Fitting a minibinder to a strand edge on OLC1v1008777C1

The edge of a beta strand poses a double chemical problem. Its backbone needs hydrogen-bond partners in the right register, while the side chains around it need neighbors of suitable shape and polarity. On the plant protein OLC1v1008777C1, a 75-residue minibinder faced such an edge, bordered by helices and loops. All structures and outcomes described here were computed, and none came from a binding measurement.

Target sequence: MGKRLQKKPRILCLHGYGGSGQILEKMLKKWPEFVLTKMDLVYIDAPIVADKSSLIGRFDPPYFEWYKAFDHDLDQVNKSFDEAISDIEEQMIKLGPFDGVLGVSQGGGITGTLPGMQKQGVALTKVPKIKCVIIISGAKLGGLLFPSSPTTC

Starting binder sequence: SDRYVVIVVDPDGNITIYELDEGTVVTIETENATARVYRDDDIIIIEIEYDDDFSGIERFVFFLEDGTVIIFVNN

Structure prediction before any mutation:
């Protein structure tokens, strides 16, 4: 290790279905202060307004989703996913440079795809190489898997 | 950095250090979460899966640019 403290890592944070940047920030603020001061955490809202959220009553609106994962029209799912990736790249350019990405639930799924797509040159070609990803899944809020419900989708 | 390590600090303050070689997966289990840490080439991947009836995020992760990942476990 070097003798000098390195610049702290800058991490883009992607919330889950029916969340928001503000909501994710409130959730992560439960981390100890000494952890929070070691990272530069940047929160963004997903591009699509979500009309439903399991977080209603616990957190304030608005609520967002990244892409139409539950649409019965596969073309609409794929189009909205591509638009989400383009939006993320735009935000990384505006707010970056970033060292890593953190994602929860729906945002975790997107986060897991980003390094591979960047390495293959099919997305995120205008931003620095991602060095680390943090993928958070399985978290339940009030007994509901966020954003795995509803099963009726 | 030419070395990747995972440092785990449990609620009692005990420290465990793992070397993160290619092909190695470090698994950290707690009362309410499982974290898996591995690398794909020079990309560090941290996957955290929470168990049932979780009301917050209790596993705390940060990393240093020298390839070190520190995970604090809070229960």
């Amino acid at each position: 290790m070097g003798k000098r403290l390195q610049k702290k890592p800058r991490i883009l944070c992607l919330h889950g279905y029916g969340g928001s940047g503000q909501i994710l920030e409130k959730m992560l603020k439960k981390w100890p202060e000494f952890v929070l001061t070691k990272m530069d955490l940047v929160y963004i809202d997903a591009p699509i307004v979500a009309d439903k959220s399991s977080l209603i009553g616990r957190f304030d609106p608005p609520y967002f989703e990244w892409y139409k994962a539950f649409d019965h029209d596969l073309d609409q799912v794929n189009k909205s996913f591509d638009e989400a990736i383009s939006d993320i790249e735009e935000q990384m350019i505006k707010l970056g440079p970033f060292d890593g990405v953190l994602g929860v639930s729906q945002g975790g799924g997107i986060t897991g795809t980003l390094p591979g797509m960047q390495k293959q040159g099919v997305a995120l070609t205008k931003v620095p190489k991602i060095k680390c990803v943090i993928i958070i899944s399985g978290a339940k809020l009030g007994g509901l898997l966020f954003p795995s419900s509803p099963t009726t989708c | 950095s030419d070395r990747y390590v995972v440092i785990v600090v449990d609620p009692d303050g005990n420290i465990t250090i793992y070397e993160l070689d290619e092909g190695t997966v470090v698994t950290i289990e707690t009362e309410n979460a499982t974290a898996r840490v591995y690398r794909d080439d020079d990309i560090i991947i941290i996957e955290i899966e929470y168990d049932d009836d979780f009301s917050g995020i209790e596993r705390f992760v940060f990393f240093l640019e020298d390839g070190t990942v520190i995970i604090f476990v809070n229960n």

In the starting model, I44, I46, I48 and Y50 on the binder's fifth strand made backbone hydrogen bonds with target K131, V133, I135 and S137. The binder's sixth and seventh strands lay against the target helix carrying F34, V35 and K38. Each candidate was made by substitution in the working design, the best binder so far, and compared with it.

The first candidate carried E49->T in the fifth strand, where the glutamate only grazed target S137. It ranked higher and became the working design. Threonine also just grazed S137, but the binder shifted, bringing its V61 against target W31, P32 and V35. Threonine's preference for strands may have encouraged this new seating.

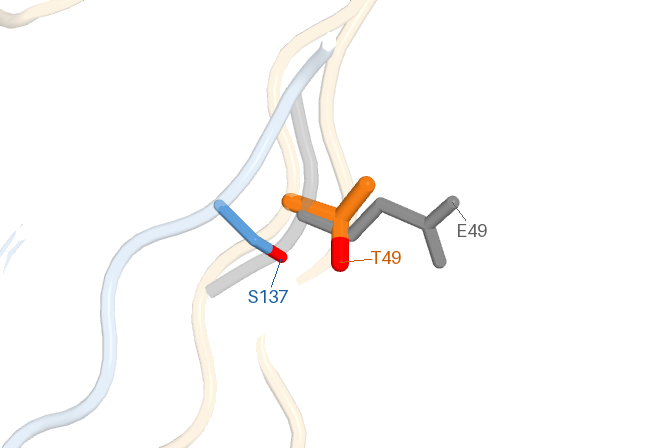
E49->T beside target S137, with the old side chain in gray, the new one in orange and the target in blue. Only one of the repeated predictions is pictured each time, with dashes for its possible hydrogen bonds; only those that persist from model to model count as bonds in the text.

Next came E47->S and F62->V. The glutamate had rested on target I135, and the sixth-strand phenylalanine on target W31 and I134. The pair ranked higher, and both were kept. Serine scarcely reached I135, and valine retained only I134. Elsewhere, binder T49 gained a hydrogen bond to target S137, D53 a salt bridge to target R58, and F54 contact with target I136. Smaller side chains perhaps let the binder settle, though neither substitution was tested alone.

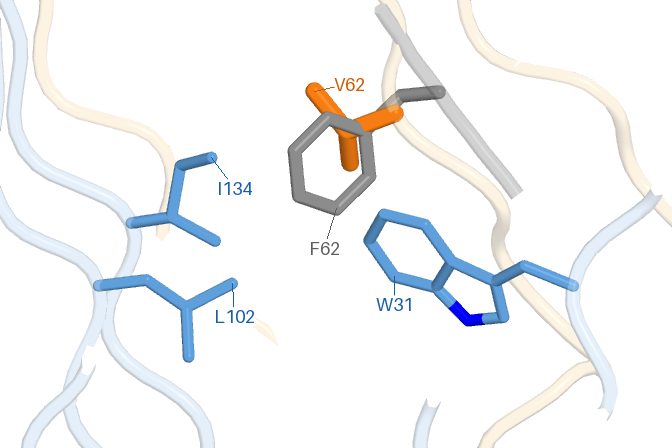
F62->V with target W31, L102 and I134.

F60->Y and V62->I changed two sixth-strand residues, one brushing target W31 and the other lying against target I134. This candidate ranked lower. Tyrosine met target W31, P32 and V35, and isoleucine moved to target V35 and K38, but binder F54 lost target I136 and S137, and L64 lost target M39. The added bulk may have favored the helix at the strand's expense.

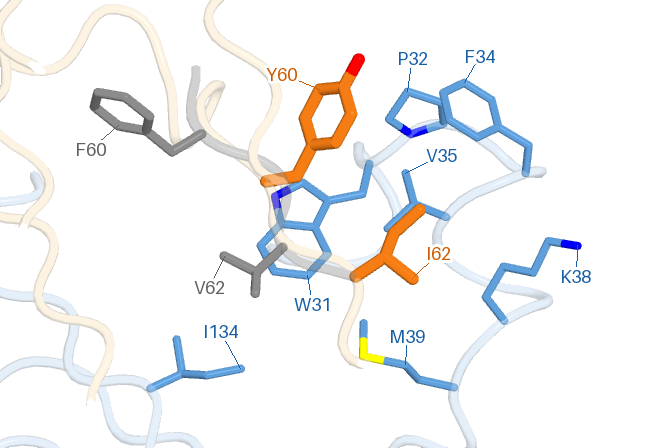
V62->I and F60->Y among target W31, P32, V35, K38 and I134.

D51->R reversed the charge of a loop residue in glancing contact with target A139. The result ranked lower. Arginine found no steady partner, and binder F54, V62 and L64 each lost a contact, suggesting an indirect effect through the loop's shape or charge.

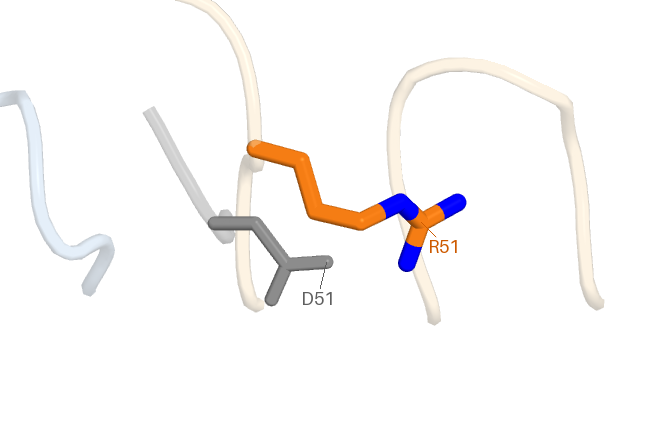
D51->R, with no target residue near enough to draw.

Another candidate combined I46->L with F54->T. I46 paired with the target strand and touched its I134, while the loop residue F54 lay among target V104, S105, I136, S137, G138 and L141. It ranked far lower. Leucine preserved the contacts of I46, but threonine made no lasting ones, and nearby binder D53, I57 and E58 lost interactions. A rearranged loop or leucine's weaker strand preference could have been responsible.

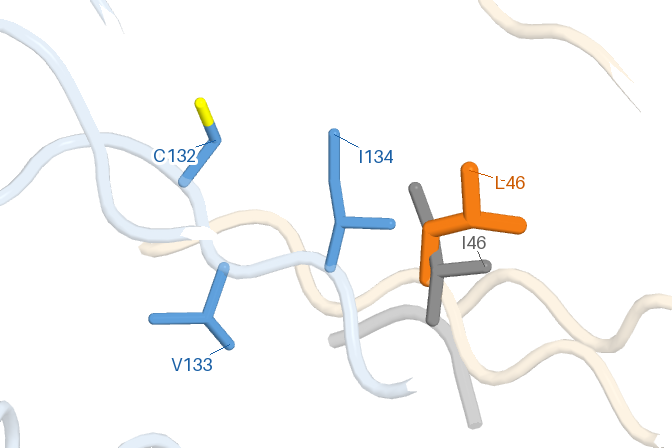
I46->L with target C132, V133 and I134.

E58->W replaced a loop residue resting on target K30, and F72->K a seventh-strand ring resting on target F34. Together they ranked far lower. Tryptophan touched target K30 and W31 and hydrogen-bonded to the backbone of target M27, and lysine still reached F34. However, binder F54 lost target V104, I136 and S137. The large indole may have displaced the loop, or the new charge may have suited its nonpolar neighbor poorly.

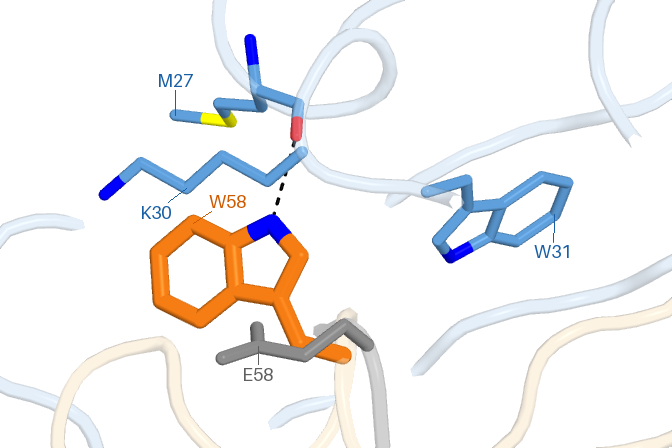
E58->W with target M27, K30 and W31.

I43->Q and I44->Q altered the start of the fifth strand. I43 had touched target P115 and K129, while I44 paired with target K131 and V133 and leaned on C132. The candidate ranked far lower, and its position on the target could not be predicted reliably. This stretch probably needed nonpolar, strand-favoring side chains at one or both positions.

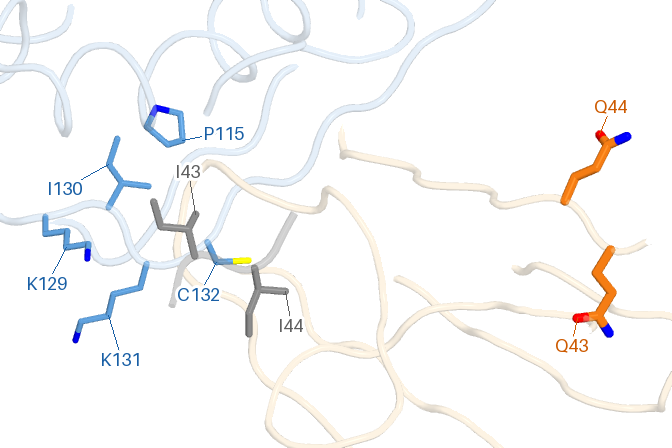
I43->Q and I44->Q laid onto the earlier design's pose, near target P115, K129, K131 and C132.

I46->T and V62->P changed two residues that shared target I134 as a partner. This pair ranked far below the working design. Threonine kept the backbone pairing and I134, and proline touched target W31 and I134, while binder I44 lost target C132. The contacts explained little, but proline lacks a backbone NH and could have disrupted the binder's sheet, while threonine put a hydroxyl in nonpolar surroundings.

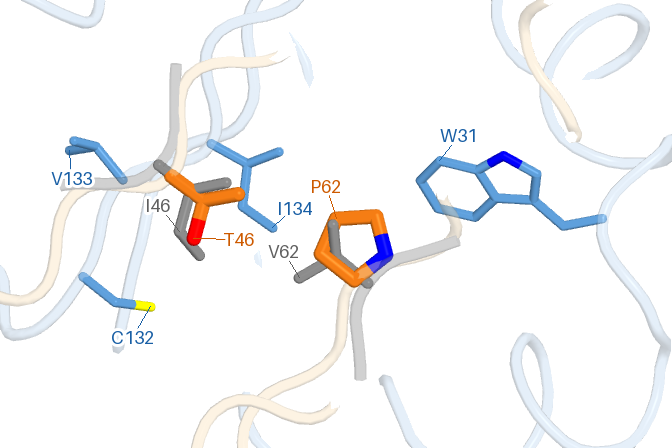
I46->T and V62->P with target W31, C132, V133 and I134.

D53->N neutralized the loop aspartate that formed a salt bridge with target R58. The ranking hardly moved, and the working design stayed. Asparagine had no steady contact, and binder F54 lost target V104, I136 and S137. Apparently neither the salt bridge nor those ring contacts were essential, a caution against blaming other outcomes on their loss alone.

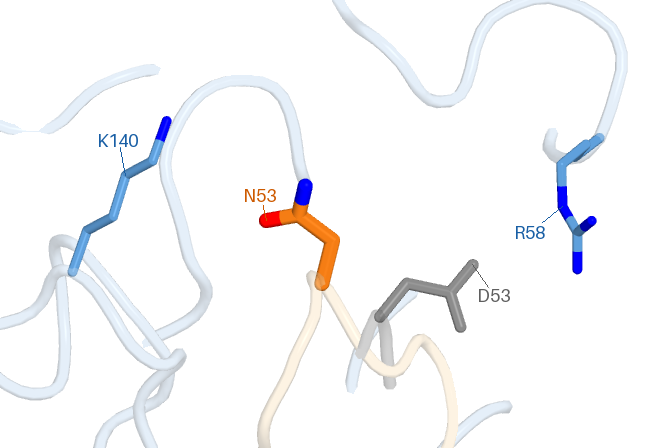
D53->N with target R58 and K140.

F72->V shortened the side chain lying against target F34. It ranked about level and was not kept. Valine made no steady contact, but binder F63 took up F34 and E65 formed a salt bridge with target K38, which may have compensated.

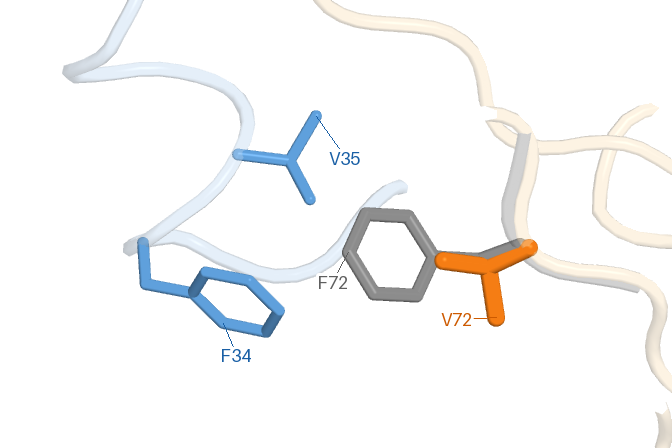
F72->V with target F34 and V35.

Y50->D and F63->E exchanged two rings for acids. Y50 had covered target I136 and paired with the backbone of S137, while F63, on the sixth strand, touched target K38 and M39. The candidate ranked far lower. Aspartate only skimmed target S137 and K140, glutamate held no partner, and the binder shifted. Losing nonpolar cover along with one end of the strand pairing was the likely cost.

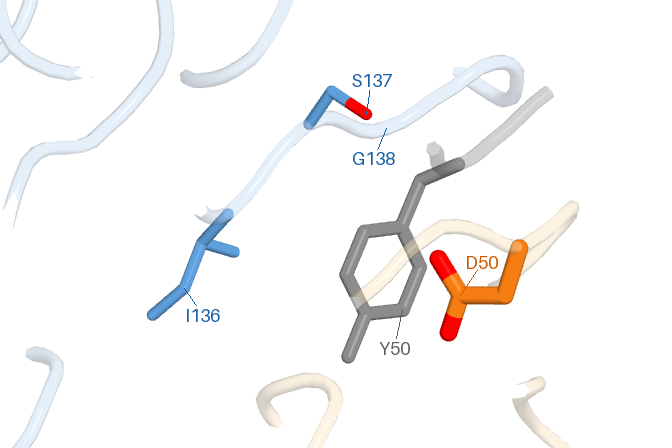
Y50->D with target I136, S137 and G138.

I45->Y, at a fifth-strand contact with target V133, came with F60->N, at a faint contact with target W31. They ranked lower. Tyrosine added target P115 and asparagine still brushed W31, but binder V62 lost target I134 and L64 lost target M39. The added hydroxyl, or asparagine's poor fit to a strand, may have unsettled the packing.

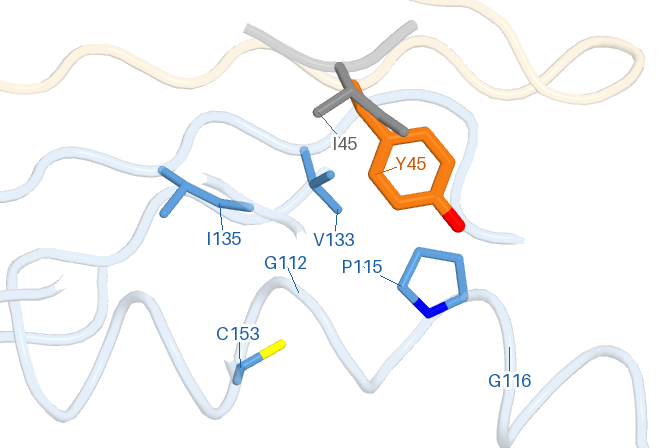
I45->Y with target P115, V133 and I135.

Y50->W revisited the contact with target I136 and S137, alongside I57->Q in the loop, where isoleucine touched target M27 and L28 and made a backbone hydrogen bond to W31. A far lower ranking followed. Tryptophan reached target I136 and L141 but lost the S137 pairing, and glutamine held nothing steadily. Either the frayed pairing or the missing nonpolar loop anchor could have explained it.

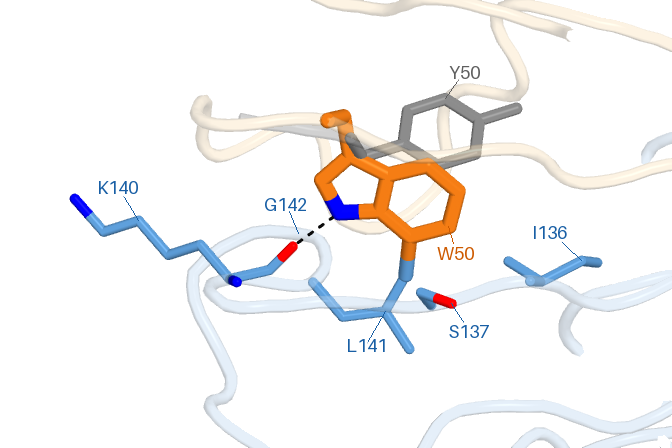
Y50->W with target I136, S137 and L141.

I43->F and F72->L changed the binder's contacts with target P115 and K129, and with target F34, respectively. This combination ranked far lower. Phenylalanine spread over target P115 and I130 through V133, and leucine kept F34, but binder I44 lost target C132. Since position 72 had tolerated valine, crowding at 43 seemed the likelier cause.

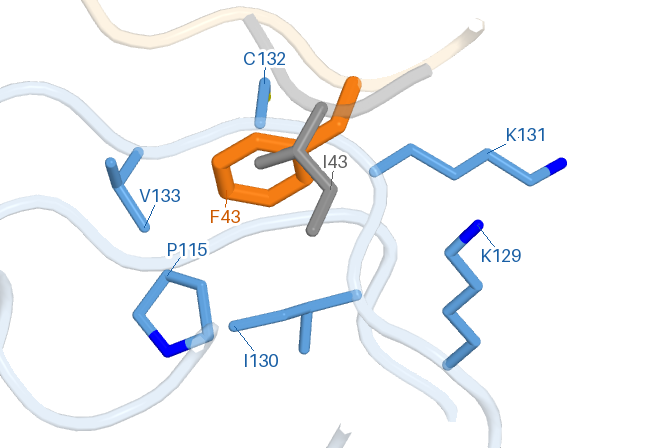
I43->F with target P115 and K129 through V133.

Y50->F removed the hydroxyl from the ring on target I136, while E58->R reversed the charge beside target K30. The candidate ranked lower. Phenylalanine kept the backbone pairing and touched target I136, S137 and G138, whereas arginine hardly reached K30. Repulsion from that lysine was plausible, though the missing hydroxyl could also have mattered.

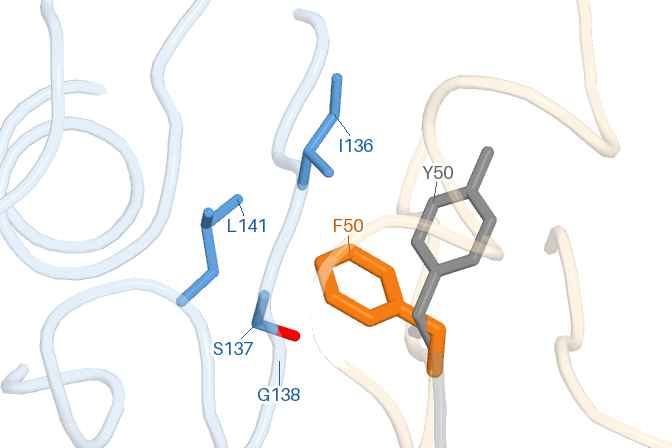
Y50->F with target I136, S137, G138 and L141.

V61->A and L64->V trimmed the sixth strand, where V61 met target W31, P32 and V35, and L64 met target M39 and C132. This candidate ranked higher and became the working design. Alanine kept W31 and V35, and valine kept C132. Binder F60 gained a backbone hydrogen bond to target W31, and F72 reached target V35. Less bulk at one or both positions may have allowed a closer fit.

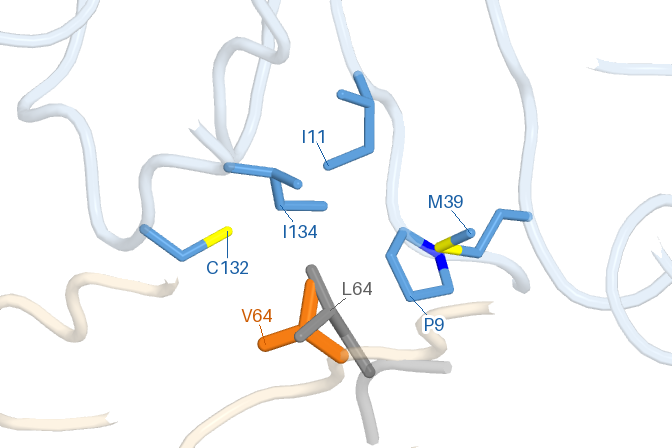
L64->V with target P9, I11, M39, C132 and I134.

I45->F and E65->V replaced strand residues touching target V133 and P9, respectively. The ranking was essentially unchanged, so neither was adopted. Phenylalanine added target P115, while valine lost P9 and binder I57 lost target L28. Small gains and losses may have cancelled.

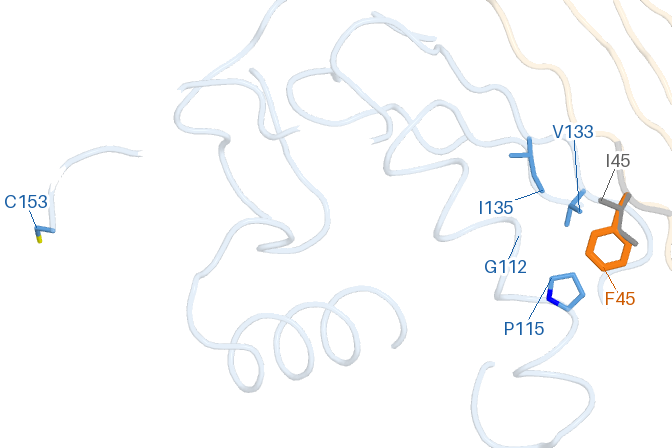
I45->F with target P115, V133 and I135.

I45->V shortened the same contact with target V133, and F54->H changed a loop ring that by then had no steady partner. This candidate ranked alongside the working design, which was retained. Valine still met V133 and histidine grazed target G138, suggesting that both positions had some latitude in this pose.

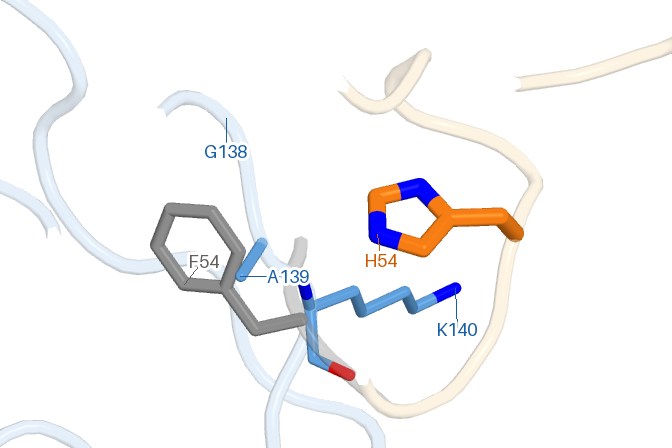
F54->H near target G138, A139 and K140, with the old binder laid onto the new pose.

S47->L and E58->V placed nonpolar side chains where serine skimmed target I135 and glutamate touched target K30. They ranked about the same and were not carried forward. Leucine settled on I135 and valine on target M27, K30 and W31, but binder I57 lost its hold on target M27, L28 and W31. The new packing seemingly just replaced the old.

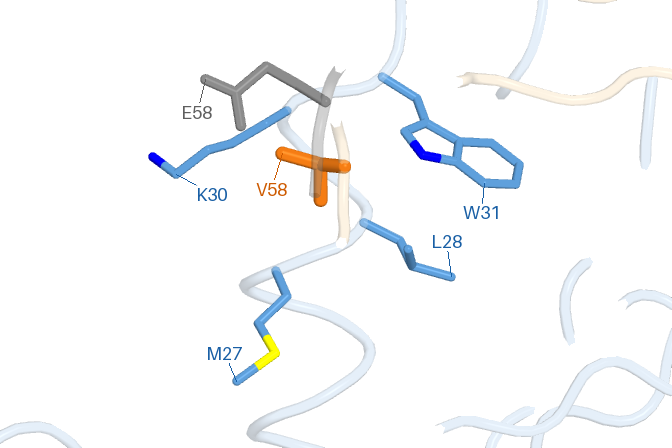
E58->V with target M27, L28, K30 and W31.

The best design overall carried E47->S, E49->T, V61->A, F62->V and L64->V. It ranked far higher than the start, with a confidently predicted interface.

Final binder sequence: SDRYVVIVVDPDGNITIYELDEGTVVTIETENATARVYRDDDIIIISITYDDDFSGIERFAVFVEDGTVIIFVNN

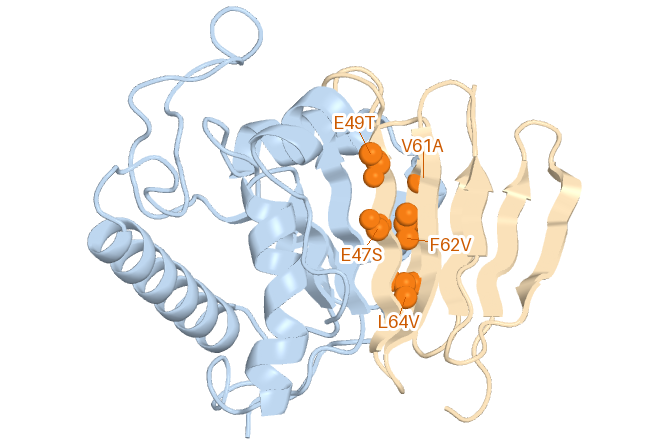
The final complex, with the target in pale blue, the binder in pale orange and side chains that differ from the start as orange spheres.

The predictions favored a binder whose positions 44, 46, 48 and 50 paired with the target backbone from K131 to S137. They favored isoleucines at binder 43, 44 and 46, tyrosine at 50 over target I136, a nonpolar 57 against target M27 and L28, and a ring at 63 by target K38 and M39. Facing target W31, V35, C132 and I134, compact nonpolar residues did best at binder 61, 62 and 64, and threonine was preferred to glutamate at 49. Binder 45, 47, 53 and 72 allowed some variety.

Most of these preferences came from paired substitutions, so individual contributions remained uncertain. With that caution, the predictions argued against polar replacements for the nonpolar anchors, proline in the sixth strand, arginine at 51 or 58, and extra bulk at 43 or 50. They favored side chains that let the strands sit together over those that simply touched more of the target.